Designing a minibinder against a bacterial HD domain-containing protein

The target is an HD domain-containing protein from bacteria.

Target sequence: MAIQERIPLLEQILDQWQGTIGSQYQPYKNHVYRVVNFCLILHQSTQDDQEKFVIAGCFHDIGIWTDNTVDYLEPSIEVAKKYLQDNGKEQWSKEIELMIDQHHKIRRYPDSKYPLVEVFRKADWIDVSMGIRSFDLSKNDIQKVLDTFPNLGFHKNLLNLGKTELLAHRRNPLPMIKW

Starting binder sequence: QKRNSKHSRKRFLIYVFMIYLMAQIKKRMKKNGDDNPEIIDEINEEFDGDDDDDDSDFDLITYLIDIIDKLEQ

A model of the two together, with the target as the first chain:
């Protein structure tokens, strides 16, 4: 299995956001590369499928930095939709919106109208679970992707966002967690 | 379908807590020197079942906590 170590469209998109993402730029870019590679392993992709995975990947968490909020799915979708409009890809807007909106979903996405939505959800879960959720991928394939694109503290930063959000609201809705 | 930011915040917190629990599981498996594929297979079967009721996400949290407790023994 060949890992896509450099994807020109991915580099082109994220390069525009380097200033906004700041210190998390390389950690986030590595996360996007891992997710896109997992998508390509999970799914026999057309060139359009590959482009959709790259676009969804680049934008799916971008709202963390554009809006500085844990409610980042909606801002991420809005930035992605503007990109699609500016590049003549508006016909993909609903599919990309669903890929971003549903990627946090714990259990399978049941609607088959947009099959890339479930593939993208699985790929993100493989990455953020550090391979514990593996779906149809082999341990070796997962480990090769993880080794190629180091975490660089991305998952720790994501956990810190959750911790900060819980502490800021005085009530712990998940009382079993001791941060 | 209309998007509700209150639900997005709740979904984010559950998502992050699941990631935290899975990181704790992986840490304990590495510390014990026990790359136990049976535990990984059990987790995948529990999470990928046909039940798609979103209210059941809390049951999955409880399940992961139980796994962590077993690994600490």
């Amino acid at each position: 299995m060949a890992i896509q170590e450099r994807i020109p469209l991915l580099e082109q998109i994220l390069d525009q956001w380097q200033g906004t993402i700041g210190s998390q730029y390389q950690p986030y870019k590595n996360h996007v590369y891992r997710v896109v590679n997992f998508c390509l392993i999970l799914h026999q992709s057309t060139q359009d499928d590959q482009e959709k995975f790259v676009i969804a990947g680049c934008f799916h968490d971008i709202g963390i930095w554009t809006d500085n909020t844990v409610d980042y799915l909606e801002p991420s979708i809005e930035v992605a939709k503007k990109y699609l409009q500016d590049n003549g890809k508006e016909q993909w807007s609903k599919e990309i919106e669903l890929m971003i909106d549903q990627h946090h979903k714990i259990r399978r996405y049941p609607d088959s109208k947009y099959p890339l939505v479930e593939v993208f959800r699985k790929a993100d879960w493989i990455d953020v679970s550090m391979g514990i959720r593996s779906f149809d991928l082999s341990k070796n394939d997962i480990q090769k992707v993880l080794d190629t694109f180091p975490n660089l503290g991305f998952h720790k930063n994501l956990l810190n966002l959750g911790k900060t959000e819980l502490l800021a609201h005085r009530r712990n809705p998940l009382p079993m967690i001791k941060w | 379908q209309k998007r509700n930011s209150k639900h997005s915040r709740k979904r984010f917190l559950i998502y992050v807590f699941m990631i935290y629990l899975m990181a704790q599981i992986k840490k304990r498996m590495k510390k014990n020197g026990d790359d136990n594929p049976e535990i990984i297979d059990e987790i995948n079967e529990e999470f990928d079942g046909d039940d798609d009721d979103d209210d059941s996400d809390f049951d999955l949290i409880t399940y992961l906590i139980d796994i962590i407790d077993k690994l600490e023994q």

All the structures and changes in binding described here are computed predictions, not measurements.

1. If you make the swap S5N in this binder, predicted binding to the target stays about where it is. S5 sits in the binder's first helix and only grazes target D71. Asparagine, another small polar residue, instead brushes target E74. Neither side chain makes a substantial contact, so there is probably little to gain or lose. The starting sequence remains the best design so far.

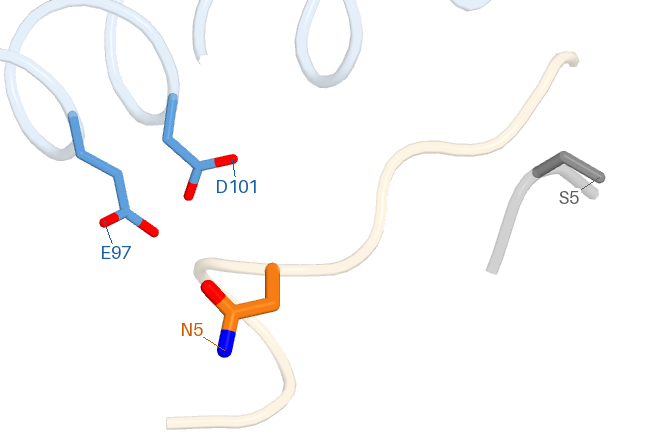
S5N near target E97 and D101, with the old binder laid onto the new pose, the old side chain in gray, the new one in orange and target residues in blue. Throughout, dashed lines are the polar contacts of just the one model drawn; the text counts only contacts that most of the models share.

2. In the modelled complex, the R11K variant binds about as favorably as the best design so far. R11, in the first helix, donates a hydrogen bond to the backbone of target D101. Lysine keeps the positive charge but lacks arginine's broad guanidinium group, and it finds no lasting partner on the target. That hydrogen bond therefore appears dispensable. The swap is not kept.

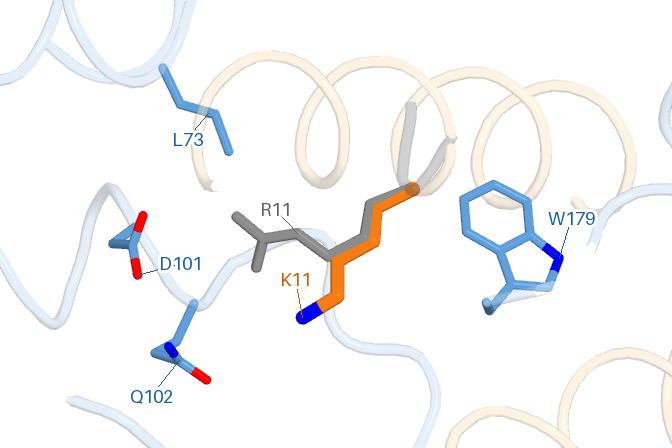
R11K with target L73, D101, Q102 and W179.

3. Binding is next computed for D51E, which neither helps nor hurts. D51 lies in a binder loop, at the edge of contact with target R107. Glutamate carries the same negative charge on a longer arm, yet it settles against no target residue. Extra reach alone does not produce a salt bridge here, and D51 stays.

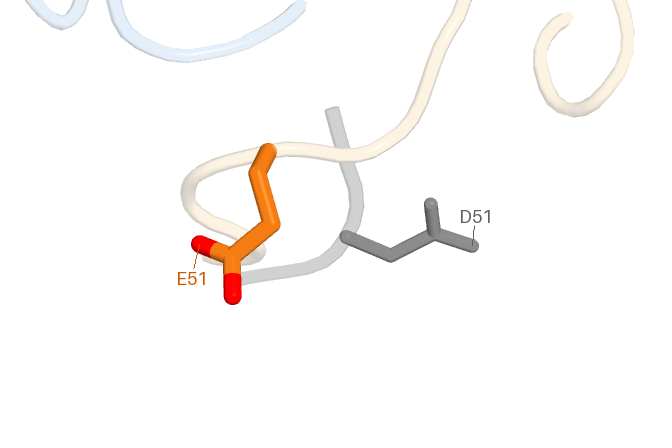
D51E, with the old binder superimposed on the new pose.

4. Judged against the best design so far, the I43M variant's predicted hold on the target is far looser. I43, in the binder's second helix, rests against I132 in a target loop. With methionine, the complex cannot be modelled reliably, so there are no new contacts to interpret. Both side chains are hydrophobic, which suggests that the compact, branched shape of isoleucine matters as well as its nonpolar character. I43 is retained.

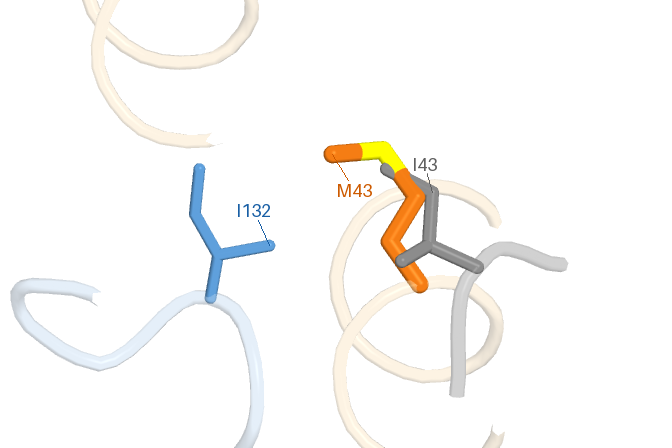
I43M beside target I132, with the variant laid onto the earlier design's pose.

5. Here is how the F17I variant fares: it is predicted to bind about the same. The ring of F17, in the first helix, lies against target I177, whereas the smaller isoleucine meets target L174 and W179. One nonpolar contact seems to substitute for another, so an aromatic ring does not look essential here. The design keeps F17.

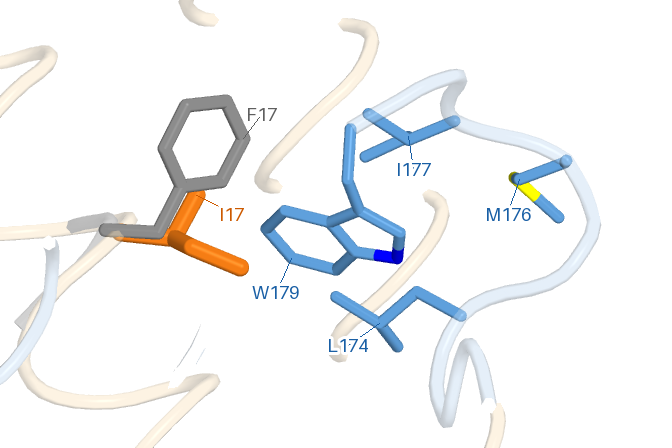
F17I among target L174, M176, I177 and W179.

6. It seems from the prediction that the I43R variant binds far less strongly than the best design so far. A long, charged side chain replaces the isoleucine that leans on target I132, and the binder's placement becomes uncertain. Charge may be unwelcome beside this nonpolar residue, but it cannot explain the loss with neutral methionine. What the two replacements share is length and flexibility, so a poor fit is the more general inference. I43 stays.

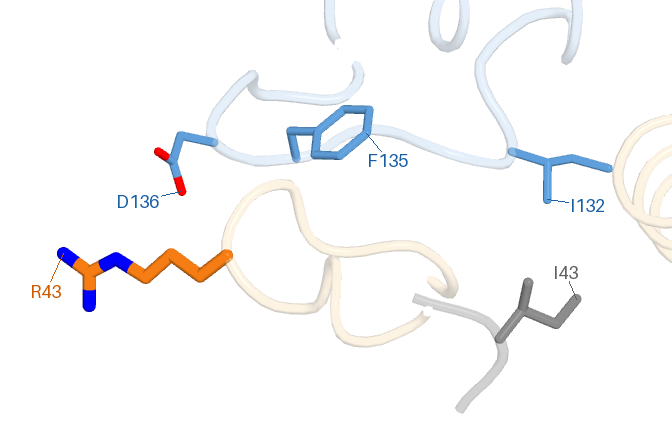
I43R overlaid on the earlier design's pose, with target I132, F135 and D136.

7. If you swap in F17L, modelled binding holds roughly level. The phenylalanine's contact with target I177 disappears, and leucine makes no consistent contact in its place. Taken with F17I, this suggests that position 17 contributes little, since its packing can be moved or lost at no clear cost. The best design so far is unchanged.

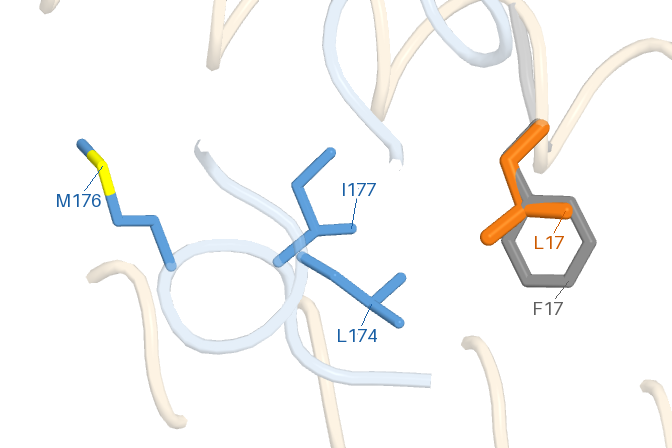
F17L with target L174, M176 and I177.

8. In the computed complex, the S5R variant binds about as favorably as the best design so far. Where serine only skims target D71, arginine forms a salt bridge with it. The charges are complementary, but a salt bridge has to repay the cost of shedding water and ordering a long side chain, and here the terms may simply cancel. S5 remains.

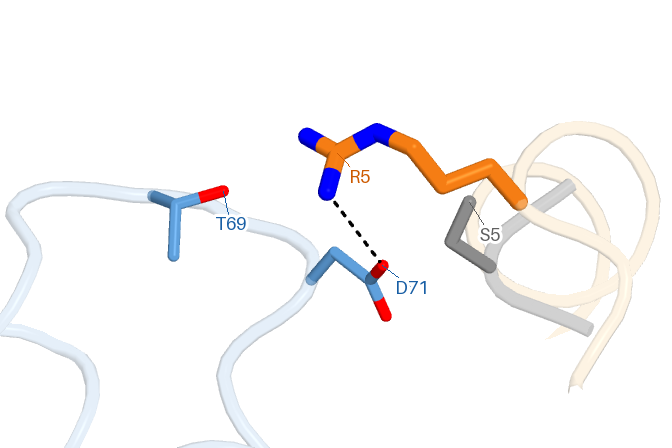
S5R next to target T69 and D71.

9. Evaluating D51F shows that it neither helps nor hurts predicted binding. The loop aspartate has only a marginal contact with target R107, while phenylalanine lies against that residue. Aromatic rings often pair well with arginine, but the added contact brings no clear benefit. With glutamate also neutral, position 51 looks tolerant of quite different side chains. The swap is set aside.

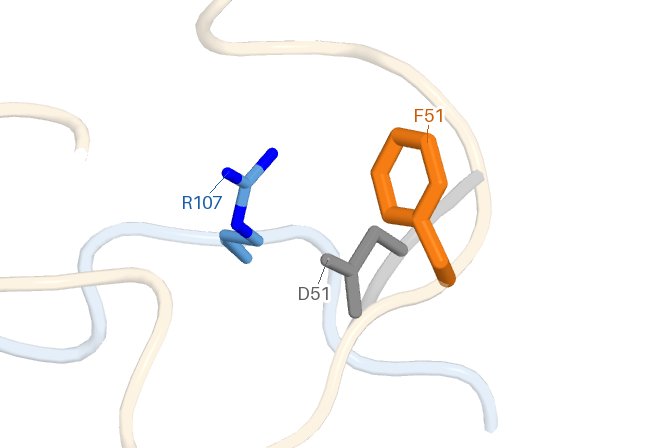
D51F beside target R107.

10. Compared with the best design so far, the S8R variant's predicted grip is firmer. S8, in the first helix, scarcely reaches target D71. Arginine both packs against D71 and forms a salt bridge with it. Its neighbors adjust too: binder S5 gains a hydrogen bond to target D71, and binder R9 gains a hydrogen bond to target T69 and packing against target V70, while ceasing to pack against target E165. Arginine at position 5 also pairs with D71, without benefit, so the gain plausibly comes from where the charge is placed and how the surrounding helix settles. S8R is carried forward into the best design so far.

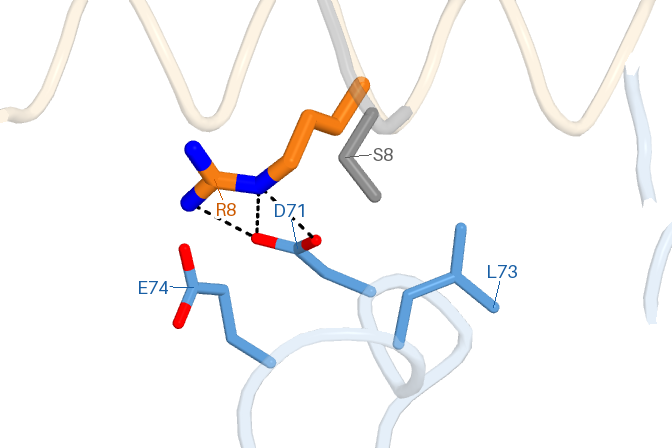
S8R with target D71, L73 and E74.

11. For the F47M variant, the prediction is this: it binds about as well as the design carrying S8R alone. F47, in the second helix, packs against target I106 and R133. Methionine keeps the R133 packing, loses I106 and makes backbone hydrogen bonds with target R107 and R133. Elsewhere, binder I19 and D48 gain packing against target H155 and F135 respectively, while binder D35 loses its packing against target K139. These exchanges appear to balance, and F47 stays.

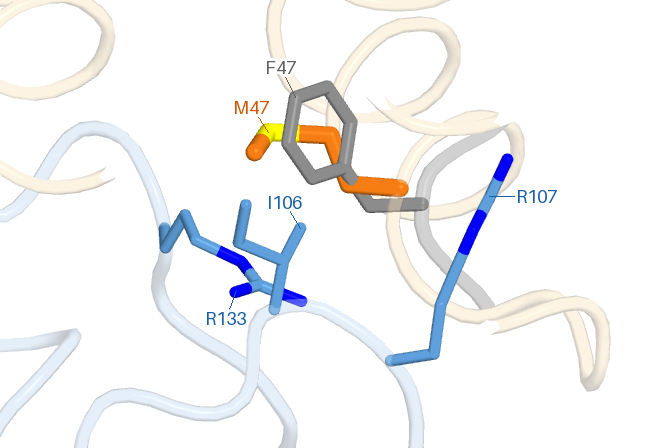
F47M with target I106, R107 and R133.

12. The N44F variant appears, as modelled, to bind far less strongly than the best design so far. N44, in the second helix, hydrogen-bonds to the target backbone at I132, S134 and F135. A phenyl ring cannot make those bonds and instead lies against target I106 and R133. The first helix is affected as well: binder M22 loses target S129, and binder K26 loses both its hydrogen bond and its packing with target M130. New hydrogen bonds from binder D41 to target S134 and from binder S56 to target R107 do not compensate. The asparagine amide probably fastens the binder to this target loop, and it is kept.

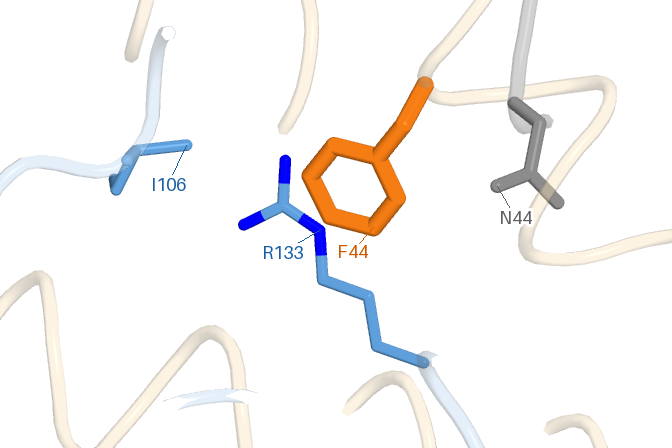
N44F near target I106 and R133, with the old binder laid onto the new pose.

13. If you introduce V16T, predicted binding stays put. V16, in the first helix, touches target L159. Threonine has nearly the same shape, with a hydroxyl replacing a methyl, and contacts L158 and G162 on the same target helix. Binder R9 also regains its packing against target E165. Preserving the small, branched shape may be why the added polarity is tolerated. V16 is retained.

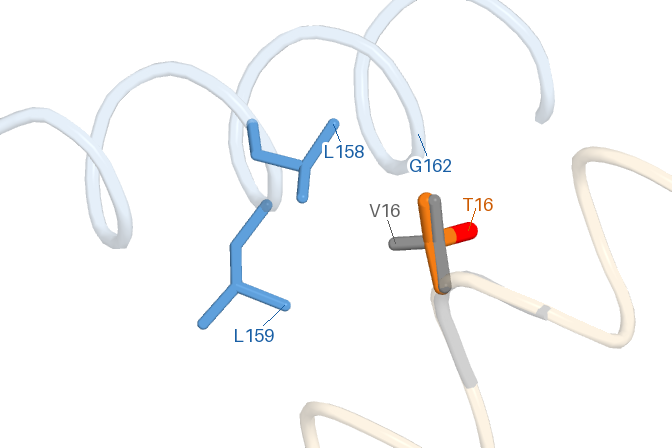
V16T with target L158, L159 and G162.

14. Set against the best design so far, the I19K variant's computed hold is much looser. I19, in the first helix, nestles against target V128 and L159, both nonpolar residues in helices. The lysine variant yields no trustworthy arrangement of the complex. A likely reason is that burying a charge among these side chains strips it of water without offering a partner in return. The swap is dropped.

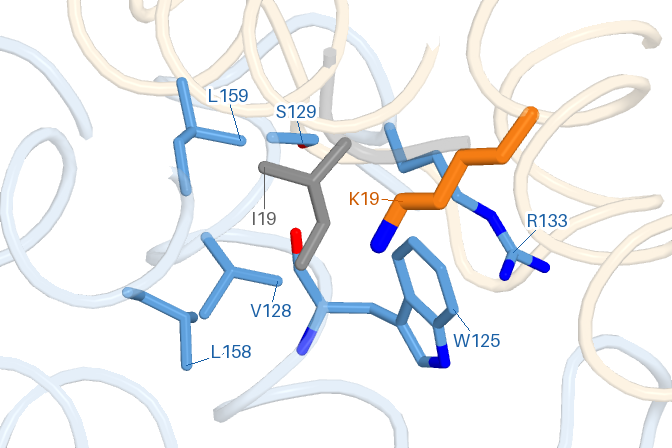
I19K placed on the earlier design's pose, with target W125, V128, S129, R133, L158 and L159.

15. Here is the result for the A23K variant: it is expected to bind far worse. A23 lies about one helical turn beyond binder I19 and makes only glancing contact with target M130. With lysine, no dependable pose emerges, so contacts cannot establish the cause. Alanine may occupy a spot with no room for a long, charged side chain. A residue that makes little contact is not necessarily free to change, and A23 stays.

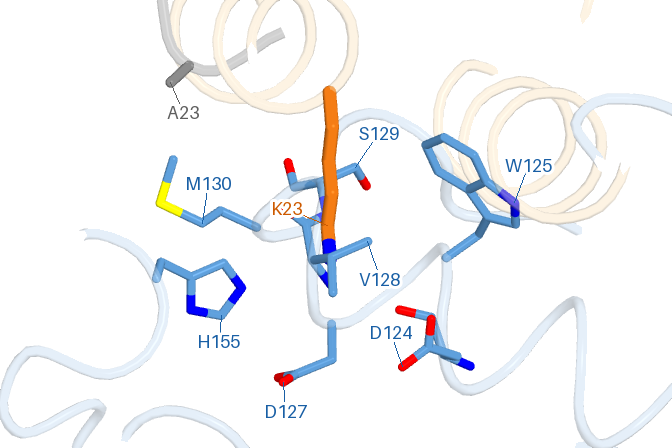
A23K placed on the earlier design's pose, with target residues including W125, V128, M130 and H155.

16. It seems that the E46L variant, as predicted, binds less strongly than the best design so far. E46, in the second helix, lightly touches target R107, and leucine has no stable contact. Farther away, binder R9 loses its hydrogen bond to target T69 and its packing against target V70 and D71. Binder R9, V16 and I19 gain packing against target E165, G162 and H155 respectively. Removing a negative charge near R107 may contribute, but the contacts give no clear explanation. E46 is kept.

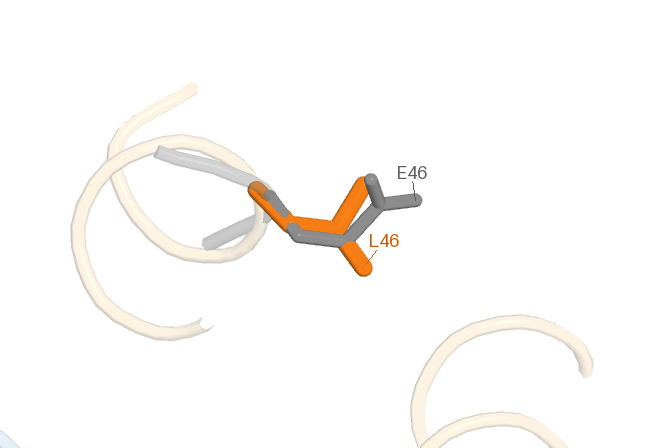
E46L, showing the old and new side chains.

17. In the modelled complex, the F12A variant binds about as favorably as the best design so far. F12, in the first helix, fits among target V70, Y72, L158, L161 and G162, whereas alanine merely brushes target V70 and H104. Binder R8 leaves target D71 for a salt bridge with target D101, and binder R9 loses its hydrogen bond to target T69. Meanwhile, binder I14 gains packing against target I106, and binder D48 forms a salt bridge with target R133. This rearrangement may offset the missing ring, so extensive contact does not prove a residue indispensable. The swap is not carried forward.

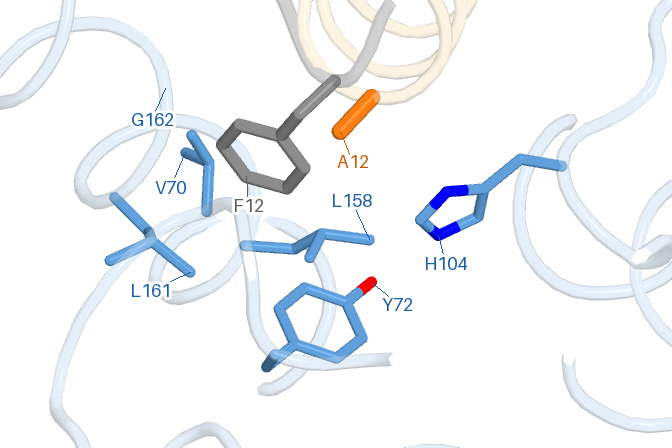
F12A among target V70, Y72, H104, L158, L161 and G162.

18. Binding is computed for D57H, and the swap helps. Position 57, in the binder's third helix, rests against target I106 both before and after the change. A largely uncharged histidine ring is plausibly a better neighbor for isoleucine than a carboxylate is. Target R107 also becomes more engaged, through a backbone hydrogen bond with binder F47 and packing with binder D52, so part of the benefit may be indirect. D57H is kept.

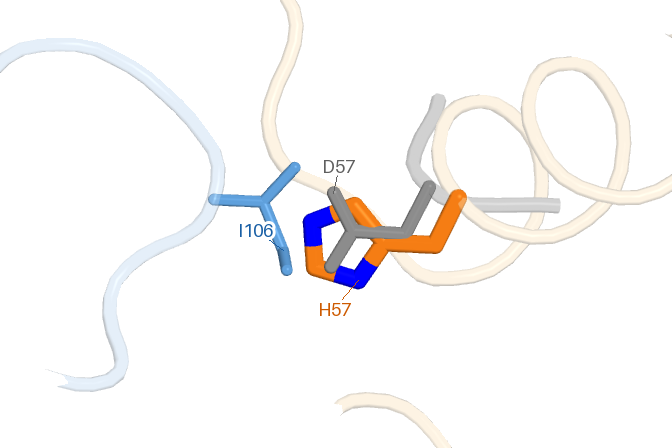
D57H beside target I106.

The best design overall combines S8R and D57H. It is predicted to bind far better than the starting design, and its interface is modelled with confidence.

Final binder sequence: QKRNSKHRRKRFLIYVFMIYLMAQIKKRMKKNGDDNPEIIDEINEEFDGDDDDDDSHFDLITYLIDIIDKLEQ

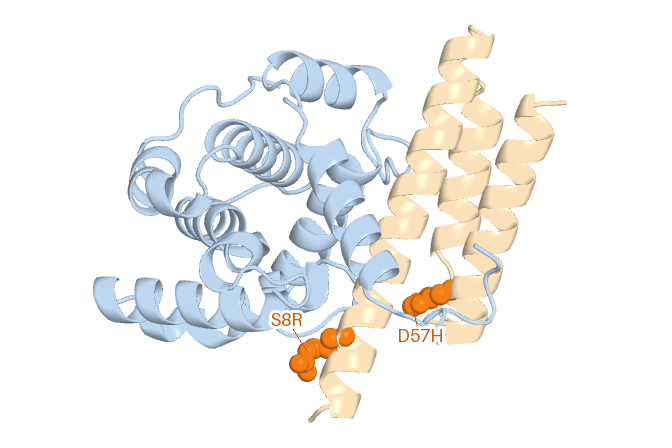
The whole final complex, with the target in pale blue, the binder in pale orange and the side chains changed by S8R and D57H as orange spheres.

What does this target want from a binder? The predictions favor a first helix that presents nonpolar side chains to the target's helices. In the final model, binder Y15, I19 and M22 gather around target W125, and binder K26 hydrogen-bonds to the backbone of target M130. Of these, only position 19 is tested, and it favors isoleucine over lysine, while nearby position 23 favors a small alanine. On the second helix, the predictions favor a branched isoleucine at 43 against target I132, an asparagine at 44 to bond with the backbone of the same target loop, and glutamate over leucine at 46.

The predicted gains come from arginine at binder position 8, which pairs with acidic target D71 and E74 in the final model, and from histidine in place of aspartate at 57, beside target I106. Binder positions 5, 11, 12, 16, 17, 47 and 51 tolerate the swaps tried without improving. The predictions argue most strongly against lysine at 19 or 23, long flexible side chains at 43, and a phenyl ring in place of the amide at 44.